The target is a KH type-2 domain-containing protein from Candidatus Woesebacteria.

Target sequence: MKDFLDFMLKNIISDGYEIEEVEEEGRLNLNVSVDKDKVGLVIGKGGRIIQAIQDLVRVKARLENKFVYVNVKER

Starting nanobody, numbered sequentially along the chain: QVQLVESGGGLVQAGDSLRLSCAASGRTSSLVEMGWFRQAPGKERERVASILVSSGIIDYADSVKGRFTISRDNAKRTLYLQMNTLKPEDTAVYYCAALDRNGKVYWGQGTQVTVSS

This is the structural model for those sequences.
């Protein structure tokens, strides 16, 4: 899942982020740390970009045995 | 904040059908994904089927594909699992589960399904 998310983020902001993949009970977390000046681009107006990212990740994650969730934070 | 209660489990013979229900209550408008998981004795819990709430996209584990059907009521408070052509290997405790938009996972208490040969 990390590589799929990385592909999407490269097409939005090119750089200025890191992705950590952390497994919890029943859920795979994709933790994205984003530079302050780029967080707004990842979130998008009204959260529309991050919501689209979540939806695409969930579609791809159908092949996983877990729920998948993307967390975004400023670094 | 969300409660899930399963029902419809029982003892059936191989080849029979069974329908599970999951009643959801509380702040169900925050849910983004729902699904059925199962755990057989001595095995890890596995995903059986799932549905994305907004898009309606459905996924099945290979072991149940073509035999099980997940569906939701239009009121979005009840999740169903129709299980056809049941096999002894389908014997497990079946759990309803849901993911909310904040990433929290909710689990039901489970319902036993036993398939005798």
């Amino acid at each position: 899942m990390k590589d799929f998310l990385d592909f999407m983020l490269k097409n939005i902001i090119s750089d200025g982020y890191e992705i950590e993949e952390v497994e919890e009970e029943g859920r795979l977390n994709l933790n994205v740390s984003v530079d302050k000046d780029k967080v707004g681009l990842v979130i998008g107006k009204g959260g529309r970009i991050i919501q689209a990212i979540q939806d695409l990740v969930r579609v791809k994650a159908r092949l996983e045995n877990k729920f998948v969730y993307v967390n975004v934070k400023e670094r | 904040q969300v409660q899930l209660v399963e029902s419809g489990g029982g003892l059936v013979q191989a080849g029979d059908s069974l329908r599970l229900s999951c009643a959801a209550s509380g702040r169900t408008s925050s849910l983004v994904e729902m699904g059925w998981f199962r755990q057989a004795p001595g095995k890890e819990r596995e995903r059986v089927a799932s549905i994305l709430v907004s898009s309606g996209i459905i996924d099945y584990a290979d072991s149940v594909k073509g035999r099980f059907t997940i569906s939701r009521d239009n009121a979005k408070r009840t999740l169903y699992l129709q299980m056809n052509t049941l096999k002894p290997e389908d014997t497990a405790v079946y759990y309803c589960a849901a993911l909310d938009r904040n990433g929290k996972v909710y689990w039901g208490q489970g319902t036993q399904v036993t398939v005798s040969s």

However plausible they look, the structures and binding effects here are computed, not measured.

Round 1 introduces V32S into the binder's CDR1, and predicted affinity is compromised. The replacement trades a small hydrophobic side chain for a polar one, but neither version can be placed reliably on the target, so contacts offer no explanation. The starting sequence remains the working design.

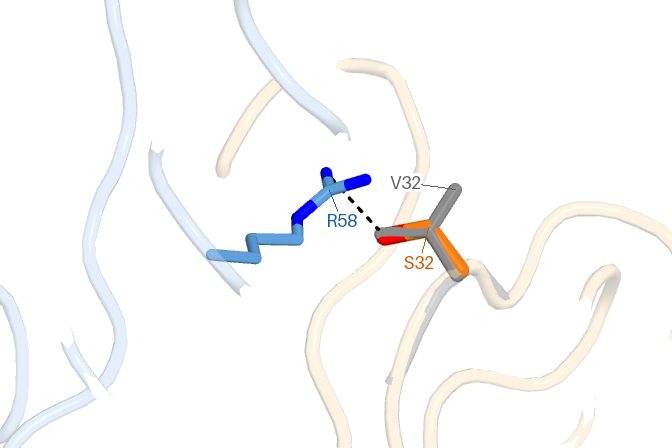
V32S near target R58, with the old side chain in gray, the new one in orange and the target in blue. Throughout, dashed lines are the polar contacts of just the one model drawn; the discussion ignores those that don't recur across predictions.

Round 2 evaluates A98S and L99Q together in CDR3, and the pair helps predicted binding. The nanobody now has a well-defined position on the target. Its Q99 rests against target F67 and hydrogen-bonds to the backbone of target V68, while its S98 only grazes F67. Glutamine's amide can make a bond that leucine's side chain cannot, which suggests a reason for the gain, though neither edit is tested alone. Both enter the working design.

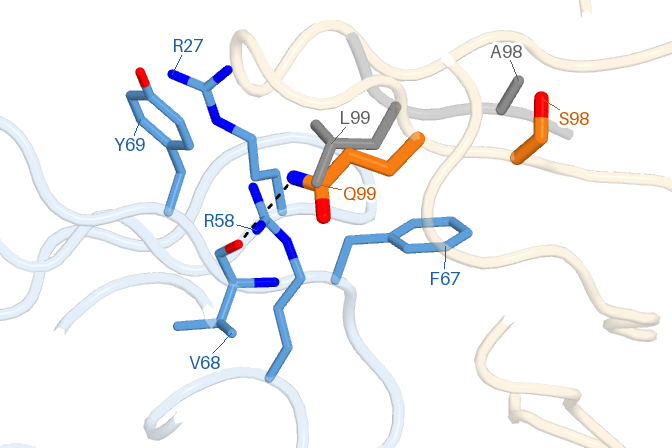
A98S and L99Q with target R27, R58, F67, V68 and Y69.

In round 3, modelled binding with Q99E worsens sharply. The binder's glutamine had contacts with target F67 and V68; with glutamate, no dependable complex emerges. The two side chains are nearly the same shape, but glutamate is charged and lacks the amide NH2, so I suspect the target backbone needs a hydrogen-bond donor here. Q99 stays.

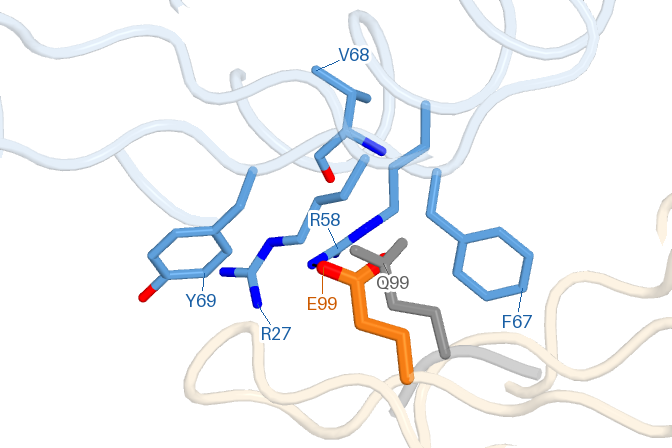
Q99E among target R27, R58, F67, V68 and Y69.

The way I see it, round 4's S55V in CDR2 is a predicted gain for binding. The serine had no lasting contact, whereas valine sits against D55 on a target helix, probably helped by its extra nonpolar bulk. Contacts also appear elsewhere: binder F37 meets target N65, binder S54 hydrogen-bonds to target D55, and binder Q99 to target R58. V55 is carried forward.

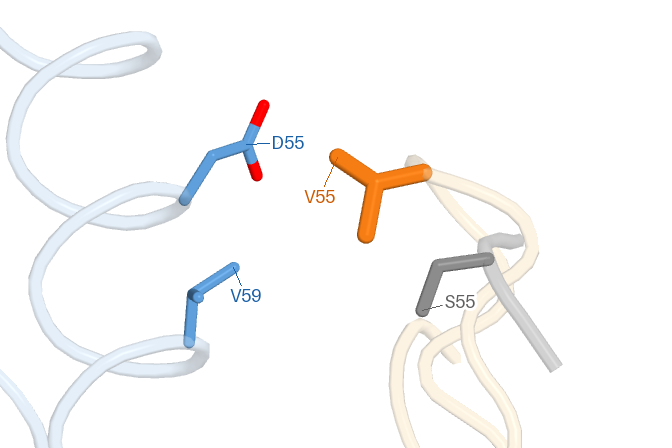
S55V beside target D55 and V59.

Introduced into CDR3 in round 5, V105F gives a much lower predicted affinity. The binder's valine lay against target R27 and F67, and with phenylalanine the binding mode becomes uncertain. An aromatic ring might seem a good partner for those residues, but the space probably fits only something compact. V105 is retained.

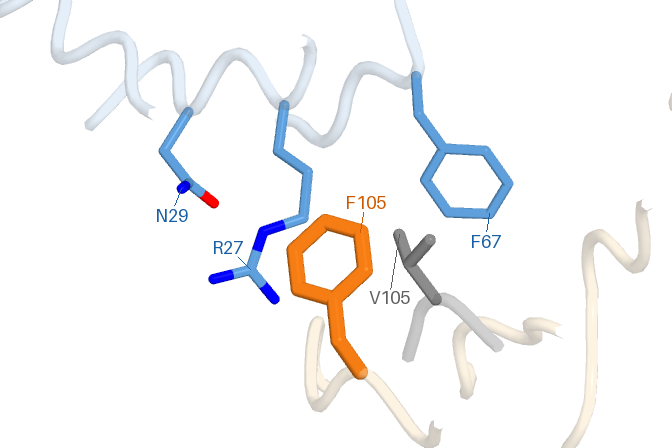
V105F with target R27, N29 and F67.

Round 6 tests S98M, which neither helps nor hurts modelled binding. Methionine, like serine, only brushes target F67, so the longer side chain adds little. Binder F37 loses its contact with target N65, and binder Q99 its hydrogen bond to target R58, which suggests that neither interaction is essential. The working design keeps S98.

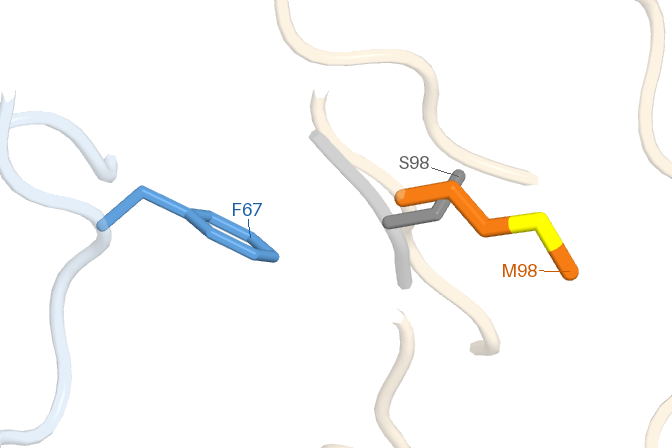
S98M next to target F67.

Predicted binding with N102Y, round 7's CDR3 replacement, holds. Asparagine skims target Y69, and tyrosine skims both Y69 and target R27 without settling against either. The contact between binder F37 and target N65 drops out again. Binder position 102 seems too peripheral for a ring to pay off, and the edit is not kept.

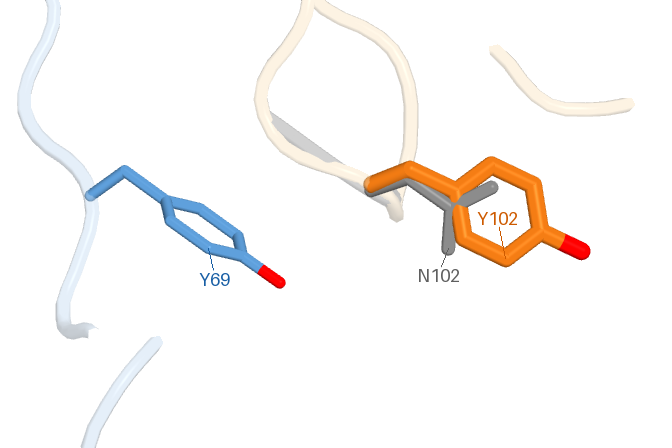
N102Y near target Y69.

I read round 8's V32Y as a large loss for predicted binding. In the working design, this valine leans on target R58; with tyrosine, the nanobody has no convincing placement. Tyrosine often pairs well with arginine, but here it may simply be too big. Serine also fared worse in the starting sequence, so a small hydrophobic residue looks preferable, and V32 stays.

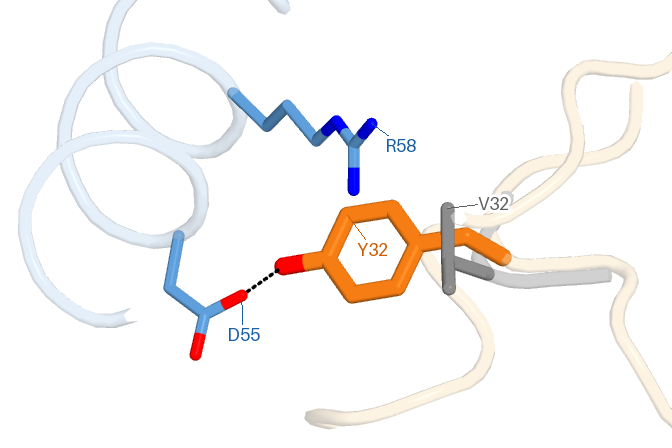
V32Y with target D55 and R58.

Round 9 puts D100E into CDR3, and computed affinity is conserved. Both acids make only glancing contact with target R58. The extra methylene preserves the charge and adds reach, yet no salt bridge forms. The working design keeps D100.

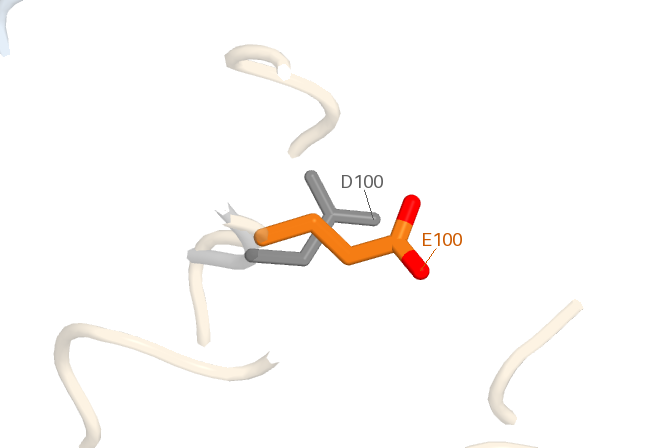
D100E, with no target residue close enough to be drawn.

Round 10 evaluates Q99W, which badly hurts predicted binding. The binder's glutamine combined packing against target F67 with hydrogen bonds to target R58 and the V68 backbone, while tryptophan leaves no trustworthy arrangement of the two proteins. A bulky, rigid indole presumably cannot reproduce the amide's geometry, even with a donor of its own. Q99 is retained.

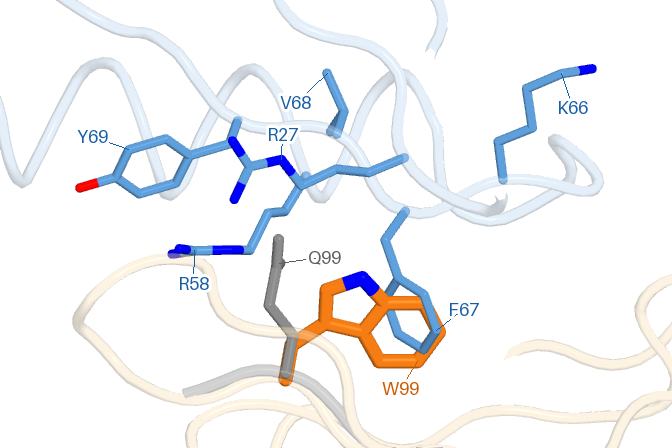
Q99W laid onto the earlier design's pose, with target R27, R58, K66, F67, V68 and Y69.

In round 11, expected binding with L52V and S98L worsens. In CDR2, leucine 52 spanned target R58 and V59, but the shorter valine reaches only R58. Binder L98 stays at the fringe of target F67, and binder Q99 loses its bond to R58. Lost packing at position 52 is a reasonable suspect, since methionine was tolerated at 98, but the two effects cannot be separated here. Neither replacement is kept.

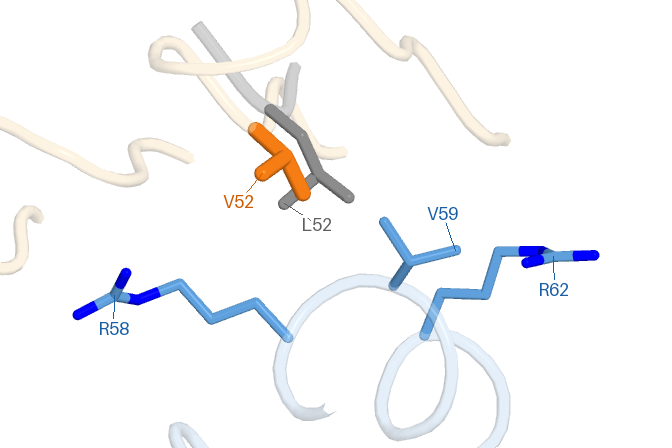
L52V with target R58, V59 and R62.

To my eye, round 12's pairing of Q99L and N102Y is a heavy loss for modelled binding. Binder L99 still lies against target F67 but cannot make glutamine's hydrogen bonds to target R58 and V68. Binder Y102, like the asparagine, hardly meets target Y69. In the framework, F37 parts from target N65 and W107 from target F67. Because N102Y alone was neutral, Q99L is the likely cause, implying that packing alone is not enough there. Both edits are dropped.

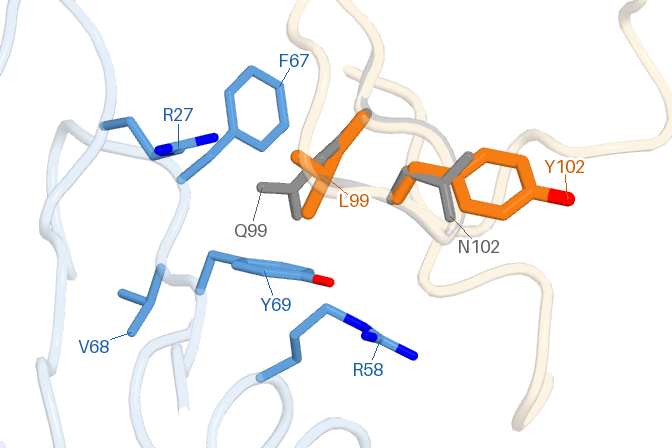
Q99L and N102Y with target R27, R58, F67, V68 and Y69.

Introduced in round 13, L52M lowers predicted affinity. Where leucine covered target R58 and V59, methionine shifts to target V59 and R62. Binder F37 and Q99 also let go of target N65 and R58, respectively, although those losses were tolerated in round 6. My inference is that leucine's branched shape covers R58 and V59 together in a way neither methionine nor valine manages. L52 stays.

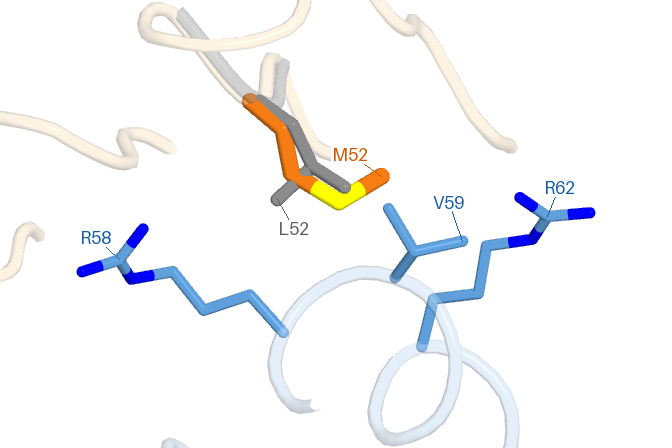
L52M beside target R58, V59 and R62.

Round 14 tests G103E in CDR3, which greatly hurts computed binding. The glycine's backbone hydrogen-bonded to target R27, and the variant cannot be docked with any certainty. An acid near arginine sounds attractive, but glycine permits tight turns and close approaches, and adding a side chain may disrupt either. G103 is kept.

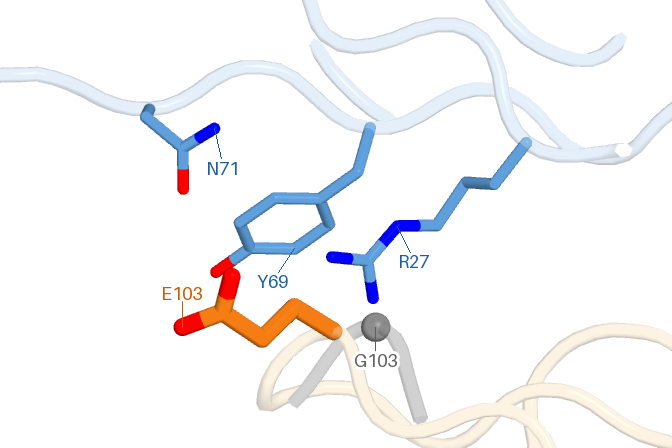
G103E with target R27, Y69 and N71.

In round 15, predicted binding with N102D is about unchanged. Aspartate keeps asparagine's faint contact with target Y69 and adds an equally faint one with target R27, without forming a salt bridge. As with tyrosine, the position appears fairly indifferent to the change. N102 remains.

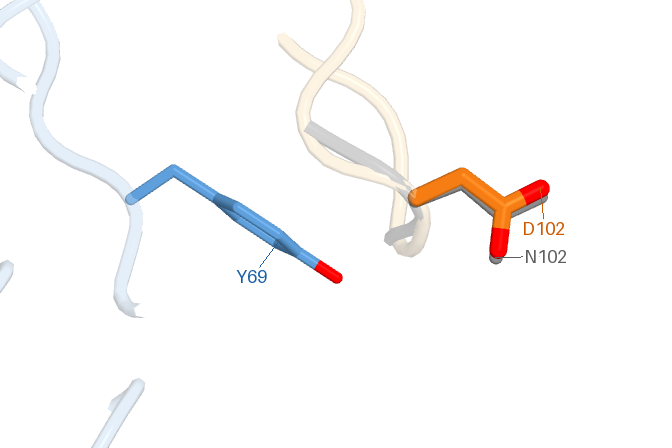
N102D near target Y69.

As I see it, round 16's S54R in CDR2 is a gain for predicted binding. Serine hydrogen-bonded to target D55, whereas arginine both packs against it and forms a salt bridge. A long, positive side chain plausibly suits this acidic spot on the helix by supplying surface contact along with opposite charge. R54 joins the working design.

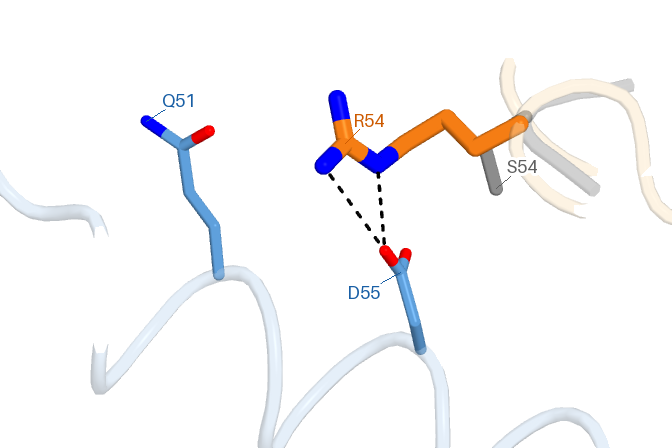
S54R with target Q51 and D55.

The best design overall carries S54R, S55V, A98S and L99Q. It is predicted to bind far better than the start, and its interface is modelled with confidence.

Final sequence: QVQLVESGGGLVQAGDSLRLSCAASGRTSSLVEMGWFRQAPGKERERVASILVRVGIIDYADSVKGRFTISRDNAKRTLYLQMNTLKPEDTAVYYCASQDRNGKVYWGQGTQVTVSS

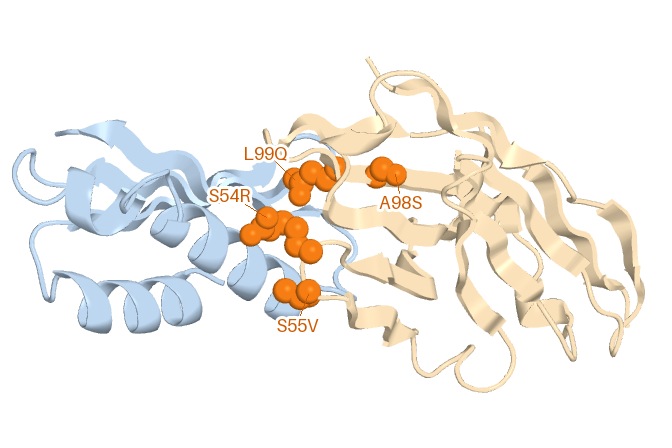
The whole final complex, with the target in pale blue, the binder in pale orange and side chains that differ from the start as orange spheres.

For this target, the predictions favor a binder that engages both the strand around F67 and the helix bearing D55, R58 and V59. On the strand side, they favor glutamine at binder position 99, which packs against target F67 while bonding to the V68 backbone. Binder E33, F37, A97, W107 and a compact V105 also gather around F67, and binder G103 offers its backbone to target R27.

Along the helix, the preference is for modest aliphatic side chains, as in binder V32, L52, V55 and I57, plus arginine at 54 to pair with target D55. The target loop from R62 to K66 is met by binder R45, R47, S50 and D59, through hydrogen bonds involving backbone atoms and a salt bridge from D59 to target R62, although these positions were never varied.

The predictions argue against aromatic bulk at binder positions 32, 99 and 105, acids at 99 and 103, a purely hydrophobic residue at 99, and methionine at 52. Binder positions 98, 100 and 102 scarcely reach the target, and the single replacements tried there bring no predicted benefit.